Shaping a nanobody against a transcriptional repressor

Our target is a transcriptional repressor, or possibly one domain of it, and our binder is a nanobody.

Target sequence: MPKIKWTPQRLAILKYLDGNKQHPSAEEIYEALSKDFPTMSVATVYNVLEFLKRTGRVKEIHVDPEKRRFDPDTTEHHHAICVKCKKVFDIYQKVELPDLHKYLTQFDILDAKLTVDVLCPECKKKKDFKLGLKEYKCSQCGSIRTAKHKPQKCPSCGSRGSLKEIKQH

Starting nanobody: QVQLQESGGGLVQPGGSLRLSCAASGSTVSTNAVGWYRQAPGKQREPVAISFTRGSTDYAEPVKGRFTISRDNAQNKVYLQMNSLKPEDTAVYYCWLYEPGKPSESWGQGTQVTVSS

Predicted complex (target, then binder):
Amino acid sequence: MPKIKWTPQRLAILKYLDGNKQHPSAEEIYEALSKDFPTMSVATVYNVLEFLKRTGRVKEIHVDPEKRRFDPDTTEHHHAICVKCKKVFDIYQKVELPDLHKYLTQFDILDAKLTVDVLCPECKKKKDFKLGLKEYKCSQCGSIRTAKHKPQKCPSCGSRGSLKEIKQH
Amino acid sequence: QVQLQESGGGLVQPGGSLRLSCAASGSTVSTNAVGWYRQAPGKQREPVAISFTRGSTDYAEPVKGRFTISRDNAQNKVYLQMNSLKPEDTAVYYCWLYEPGKPSESWGQGTQVTVSS
């Protein structure tokens, strides 16, 4: 790990990020620390975050199309975002990605990341008619799932083509 | 309800070594950030060594290469190995624990380290 020369702002941002599982944006970090550092600008927070990225202490994650988000866990892993509440979740399990070399024969593949749009357990309980979500039931195992589009396979049993839309009354 | 108790301070000659120990209760060393701060007479309390939740460590410039922070998660303890001690290391040393989920900082009562011939 590269050593970091401490400044008060760098240490405060490191402490805020340490163990943080909320994947905050620079603006959220700024808001959380602005009382303790009234002369610190959002630009200063971005500059510190760029420094921490260069030194390997934080990653920028690209799971949220609306905000730049930062993850203090720099180990290889993947992310999901809830499309309703925008909460970001870590996926630490090894996920077998498809063999992309078949499709990119003339390229050197340097990295691949999984990004998943989900409806989190809390948001699943709150039916929200504005999201355009539909319920599907698997004809093989009976499980019920919510999705924007009919999934090609059942997430519970793996059966392909078994999901049927359930109409809501 | 978090309690931090330091031990291992004392008087030592320049060039000597000390090992500080901090026993934690009411919180878990393994899941939190831990560290050591010091305060010399007439000066502000300053960070010395920090171990972050994912195991990375940072040191203040004057102590790099001489001090080593470590944890014993099974015994819920934090250590500071201090080698090649200098008179300017004379201070009260405080154990520090930070719980990021609350957030909260917790401090020990401090242990005196005096480096003098």

The site combines a greasy patch, the target's Trp6, Leu11 and Leu14, with its charged Lys15, Asp18, Arg57 and Asp73. Numbering is sequential along each chain, without an antibody scheme. Mutated residues always belong to the binder, and those they touch belong to the target. All structures here are modeled rather than measured, so read every effect on binding as a prediction. Each trial alters the best design so far, which we call the incumbent.

Trial 1. We begin in CDR2 with Asp58 to Glu and Tyr59 to His. Asp58 lies against Trp6 and forms a salt bridge with Arg57, while Tyr59 grazes Trp6. The pair may make the binder far less potent than the incumbent. No reliable pose emerges, and we cannot separate the effect of lengthening the acid from that of changing the ring.

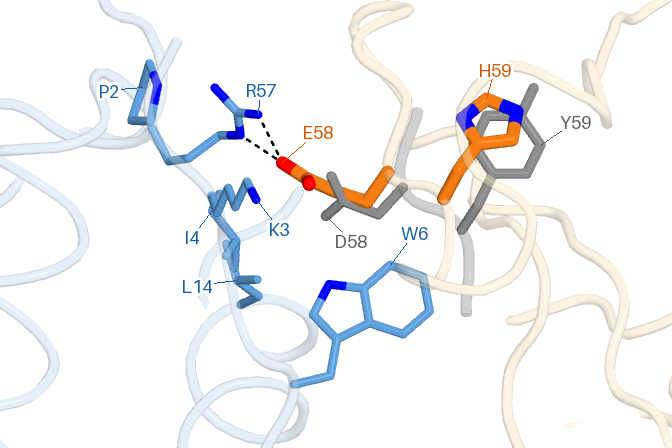
Asp58 to Glu and Tyr59 to His near the target's Trp6 and Arg57, with old side chains gray, new ones orange and target residues blue. Only one of the repeated predictions is pictured each time, with dashes for its possible hydrogen bonds; the text counts only contacts that most of the models share.

Trial 2. Next come Ser56 to Gly in CDR2 and Pro100 to Lys in CDR3. The serine hydrogen-bonds to Arg57, and the proline rests on Asp18. Should these be adopted, the target is predicted to be held far more weakly. The binder's placement becomes uncertain, perhaps because both mutations loosen their loops. A positive charge offered near Asp18 does not rescue the pair.

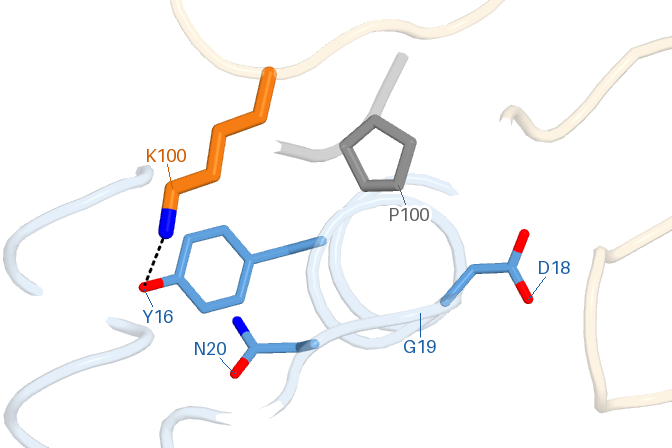
Pro100 to Lys beside the target's Asp18, Gly19 and Asn20.

Trial 3. Now take Phe52 to Arg in CDR2 and Trp96 to Gln in CDR3. Phe52 covers Leu14 and Asp18, and Trp96 leans on Lys15. In summary, we predict a large setback. There is no trustworthy complex to inspect, but losing two aromatic rings plausibly leaves the target's helix poorly covered.

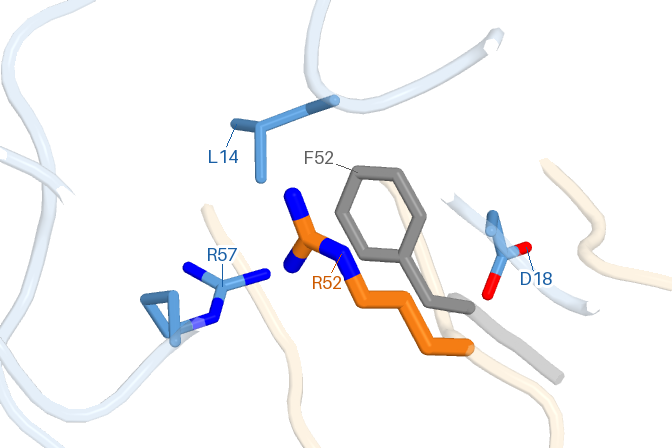
Phe52 to Arg, overlaid on the earlier pose, with the target's Leu14, Asp18 and Arg57.

Trial 4. Here Phe52 to Arg comes with Ile50 to Phe, also in CDR2. Ile50 touches Trp6, and Phe52 lies over Leu14 and Asp18. Bearing these substitutions, the binder is expected to bind much less strongly. The pose is again unresolved. Arginine is the shared suspect, since it would put charge beside a leucine and near the target's own Arg57.

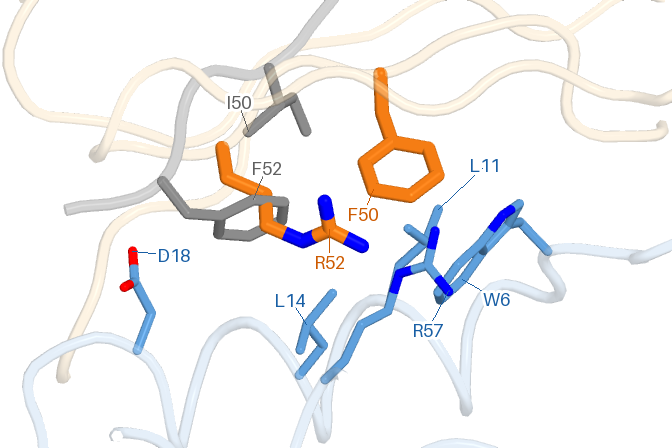
Phe52 to Arg and Ile50 to Phe, with the target's Trp6, Leu11, Leu14 and Asp18.

Trial 5. We try Ala33 to Ile in CDR1 with Pro100 to Ala. Ala33 only brushes Asp18, while Pro100 sits against it. With both in place, predicted binding is far weaker than the incumbent's. The model settles on no clear arrangement. A branched, greasy side chain may suit this charged neighborhood poorly, though the pair cannot establish that.

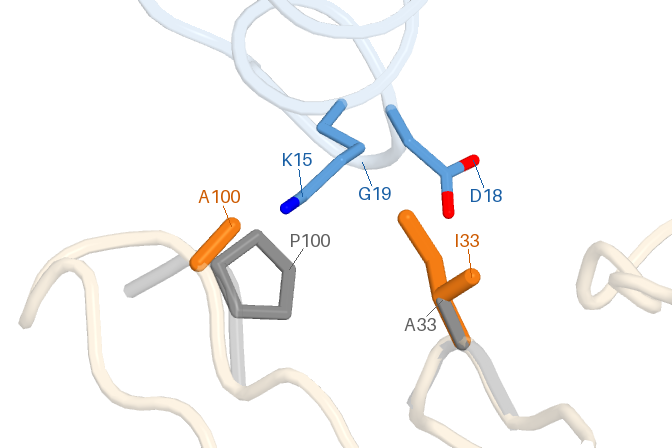
Ala33 to Ile and Pro100 to Ala, overlaid on the earlier pose, with the target's Lys15, Asp18 and Gly19.

Trial 6. The mutations are Tyr59 to Arg and Pro100 to Asp, replacing a glancing contact with Trp6 and a closer one with Asp18. They may leave the binder far less potent. No dependable pose results. One acid could repel the other at Asp18, although the arginine may also contribute.

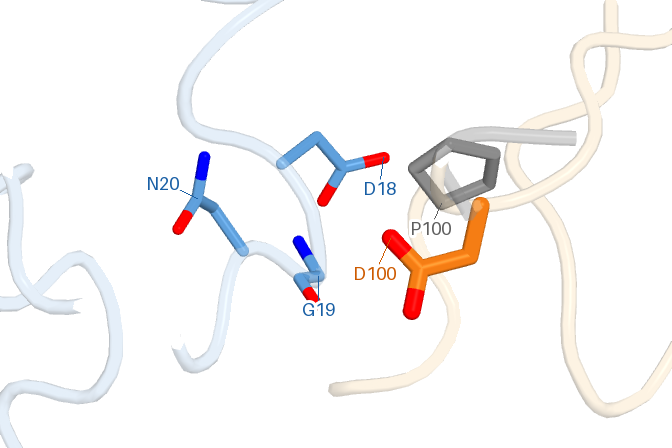
Pro100 to Asp, overlaid on the earlier pose, with the target's Asp18, Gly19 and Asn20.

Trial 7. Within CDR3 we make Tyr98 to Gln and Pro100 to Ala. The tyrosine rests on Lys15, the proline on Asp18. Should we adopt them, the target is predicted to be held more tightly, and after six rejected trials we have a new incumbent. Gln98 keeps the Lys15 contact, and Ala100 meets Gly19. Elsewhere, the binder's Tyr37 hydrogen-bonds to Lys15, Gly101 makes a backbone hydrogen bond with Asp18, and Pro103 reaches Tyr16, while Ser56 loses its bond to Arg57. The smaller residues probably let the loop settle closer. Ala100 is evidently tolerable here, which turns suspicion in trial 5 toward Ile33.

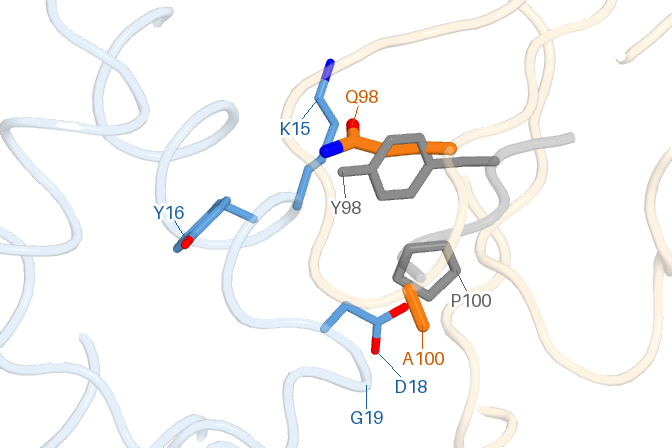
Tyr98 to Gln and Pro100 to Ala, with the target's Lys15, Tyr16, Asp18 and Gly19.

Trial 8. On this background we test Phe52 to Tyr and Asp58 to Ser. Phe52 contacts Leu14 and Asp18, and Asp58 contacts Trp6 and pairs with Arg57. The predicted verdict is a large setback. We get no credible pose. The added hydroxyl may be hard to accommodate, or the missing negative charge may matter.

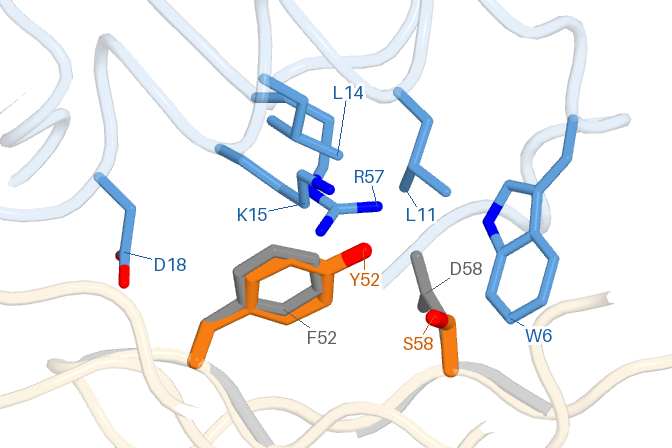
Phe52 to Tyr and Asp58 to Ser, overlaid on the earlier pose, with the target's Trp6, Leu14, Asp18 and Arg57.

Trial 9. Consider Phe52 to Thr and Trp96 to Asp, replacing the rings on Leu14, Asp18 and Lys15. So substituted, the binder is expected to bind far less strongly. Its position is undefined. Aspartate could in principle pair with Lys15, but two short side chains probably surrender too much contact surface.

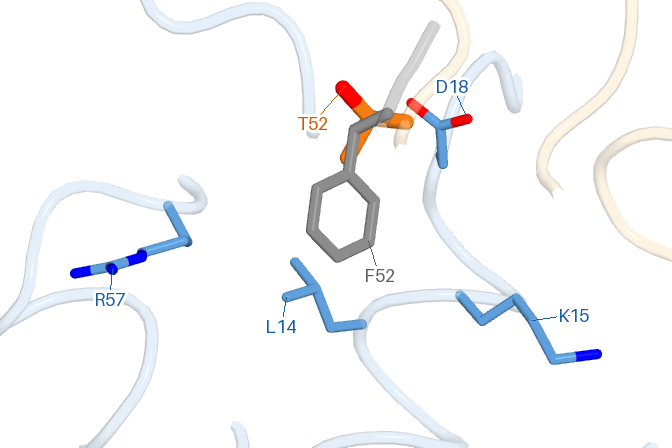
Phe52 to Thr, with the target's Leu14, Lys15 and Asp18.

Trial 10. Three mutations fall in CDR2: Ile50 to Phe, Ser56 to Trp and Asp58 to Glu. Ile50 touches Trp6 and Leu11, Ser56 skims Met1 and Arg57, and Asp58 meets Trp6 and Arg57. With these in place, modeled binding is weaker than the incumbent's. Phe50 and Glu58 keep their predecessors' partners, including the salt bridge, and Trp56 lies on Leu14 and Arg57. The contacts do not explain the decline, though three larger residues may crowd the interface.

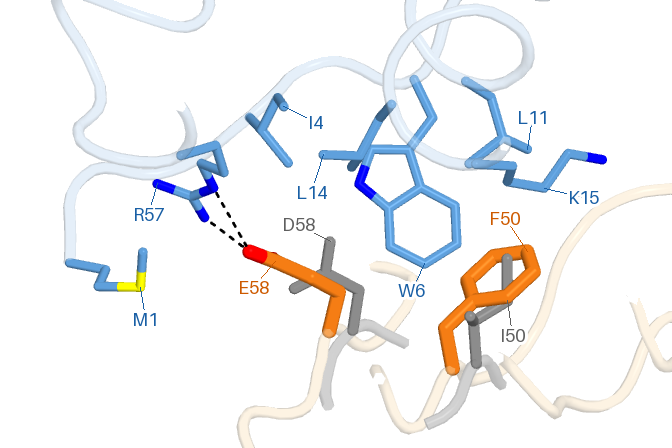
Asp58 to Glu and Ile50 to Phe, with the target's Trp6, Leu11 and Arg57.

Trial 11. We combine Ile50 to Met with Ala100 to Leu and Gly101 to Trp in CDR3. Ile50 sits on Trp6 and Leu11, Ala100 touches Gly19, and Gly101 bonds backbone to backbone with Asp18. These may render the binder far less potent. No convincing complex forms. A loop running this close to the target's backbone may lack room for bulky residues.

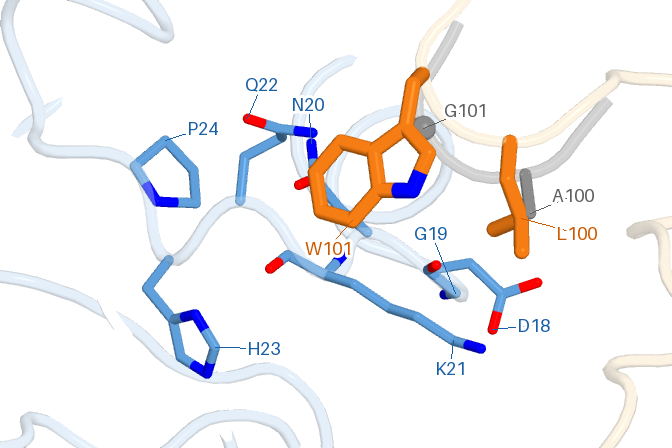
Gly101 to Trp and Ala100 to Leu, overlaid on the earlier pose, along the target's Asp18 to Pro24.

Trial 12. Next are Ile50 to Glu and Thr53 to Ile in CDR2. Ile50 contacts Trp6 and Leu11, while Thr53 hydrogen-bonds to Asp18 through both backbone and side chain. Should these be adopted, the predicted hold on the target is far weaker. The pose is uncertain, and either mutation is a plausible cause: one brings charge to a greasy patch, and the other removes the hydroxyl serving Asp18.

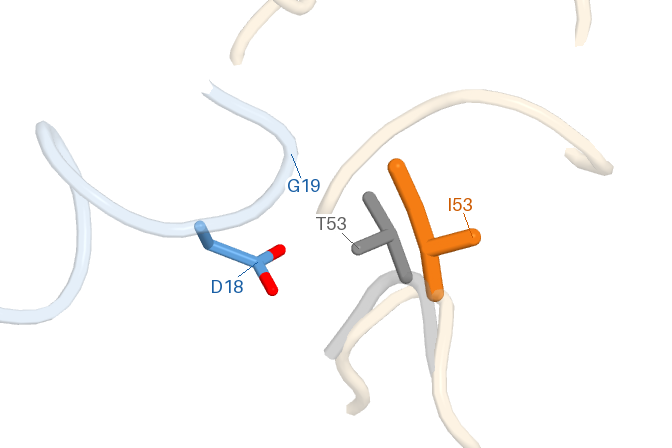
Thr53 to Ile, overlaid on the earlier pose, with the target's Asp18 and Gly19.

Trial 13. Now we make Asp58 to Thr and Trp96 to Arg. The aspartate engages Trp6 and Arg57, and the tryptophan adjoins Lys15. In summary, the computation gives a large setback. It offers no firm placement, but losing an acid and adding a base beside Lys15 would both suit these positively charged partners poorly.

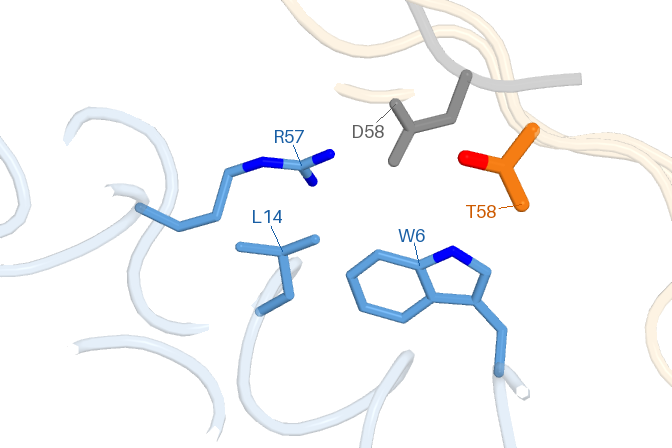
Asp58 to Thr, with the target's Trp6, Leu14 and Arg57.

Trial 14. We pair Ile50 to Asn with Phe52 to Arg, changing residues that cover Trp6, Leu11, Leu14 and Asp18. Bearing these, the binder is predicted to bind much less strongly. No reliable pose appears, plausibly because the greasy patch now faces polar groups. The incumbent from trial 7 still stands.

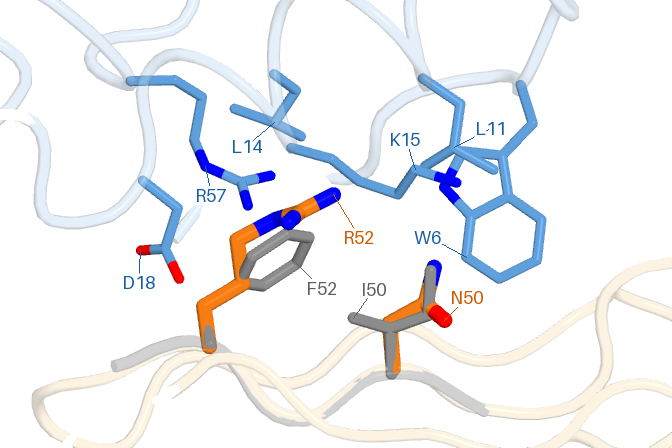
Phe52 to Arg and Ile50 to Asn, overlaid on the earlier pose, with the target's Trp6, Leu11, Leu14 and Asp18.

Trial 15. Each CDR gets a mutation: Ala33 to Gln, Tyr59 to Ser and Pro103 to Val. Ala33 and Tyr59 only graze Asp18 and Trp6, respectively, and Pro103 touches Tyr16. With all three in place, predicted binding is stronger, and this becomes the incumbent. Gln33 lies against Lys15 and Asp18 and hydrogen-bonds to the Lys15 backbone. Val103 extends from Tyr16 to Ala32 and Leu33, while Ser59 remains peripheral. The binder's Asp58 trades its Arg57 salt bridge for a hydrogen bond to Trp6, Ala60 reaches Trp6, and Lys64 meets Lys3. Gly101 loses its backbone bond, and Arg54 loses some contact with Asp73. The new polar bonds and wider greasy contact probably outweigh those losses, though no single mutation can take the credit.

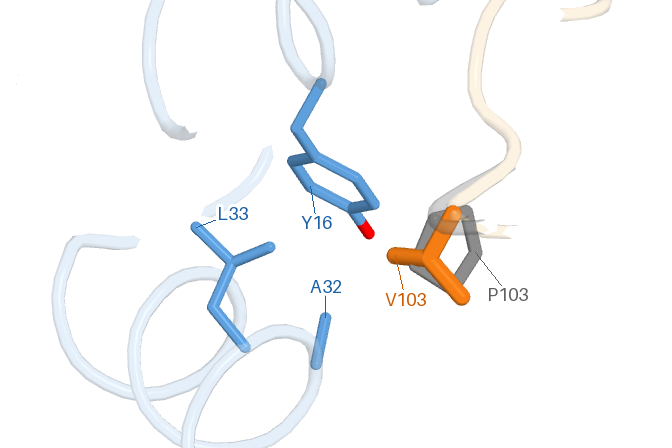
Pro103 to Val, with the target's Tyr16, Ala32 and Leu33.

Trial 16. In CDR3 we make Trp96 to Tyr and Glu105 to Met. Both old residues meet Lys15, the tryptophan by packing and the glutamate through a salt bridge. The pair may make the binder more potent, and it is carried forward. Tyr96 hydrogen-bonds to Lys15, which Met105 hardly reaches. The binder's Gln33 gains hydrogen bonds to Lys15 and Asp18, and its Thr57 backbone bonds to Lys3. Tyr37 loses its bond to Lys15, and Lys64 no longer sits close to the like-charged Lys3. Well-placed neutral partners seem able to replace the salt bridge.

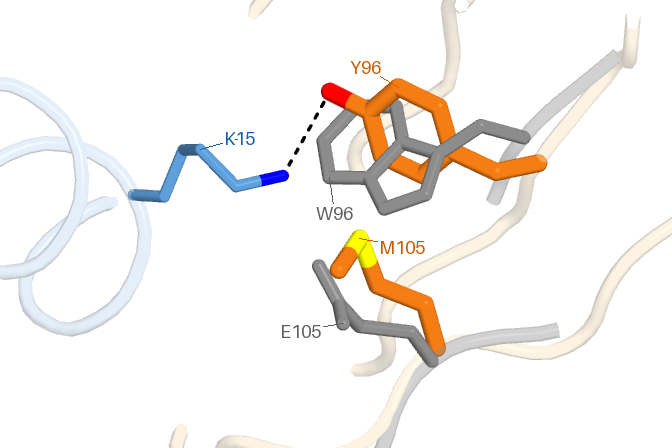
Trp96 to Tyr and Glu105 to Met around the target's Lys15.

Trial 17. Take Thr53 to Lys and Val103 to Gly. Thr53 hydrogen-bonds to Asp18, and Val103 contacts Tyr16, Ala32 and Leu33. Should these be adopted, the target is expected to be held far more weakly. The model finds no dependable pose. Lysine complements Asp18 in charge but may not reproduce threonine's short-range bonding, and glycine gives up the greasy contact.

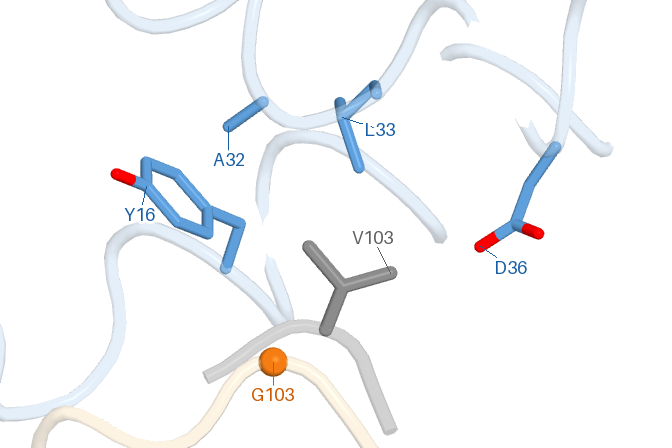
Val103 to Gly, overlaid on the earlier pose, with the target's Tyr16, Ala32, Leu33 and Asp36.

The best design overall is that of trial 16, which also carries the mutations from trials 7 and 15. It has a confidently modeled interface and is predicted to bind far better than the start.

Final nanobody: QVQLQESGGGLVQPGGSLRLSCAASGSTVSTNQVGWYRQAPGKQREPVAISFTRGSTDSAEPVKGRFTISRDNAQNKVYLQMNSLKPEDTAVYYCYLQEAGKVSMSWGQGTQVTVSS

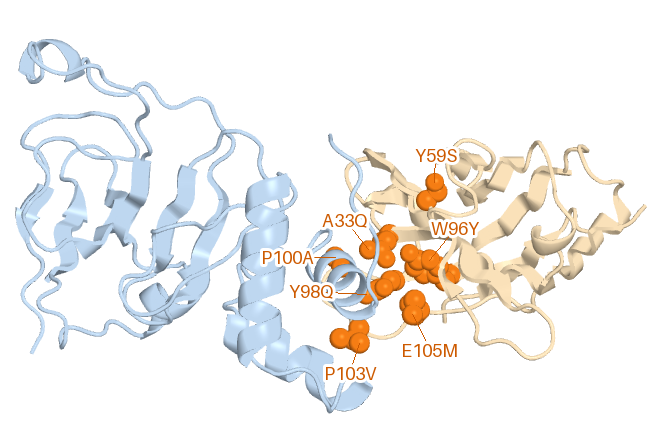
The whole final complex, with the target pale blue, the binder pale orange and side chains that differ from the start as orange spheres.

So what does this target want? Since mutations always came in groups, each preference is an inference. The predictions favor nonpolar cover for the target's Trp6, Leu11 and Leu14, supplied by the binder's Pro47, Ile50 and Phe52, with Val103 on the second patch at Tyr16, Ala32 and Leu33. They favor neutral hydrogen-bonding partners for the target's Lys15, namely Gln33, Tyr96 and Gln98, and for its Asp18, namely Thr53 and Gln33. At the edges, the binder's Arg54 pairs with Asp73, and its Asp58 bonds to Trp6 and finally pairs with Lys3.

The predictions also favor keeping binder positions 100 and 101 small, Phe52 and Thr53 intact, a short acid at 58 and an aromatic ring at 96. They argue against polar residues at 50, charge at 96 or 100, stripping the side chain from 103, and adding bulk across CDR2.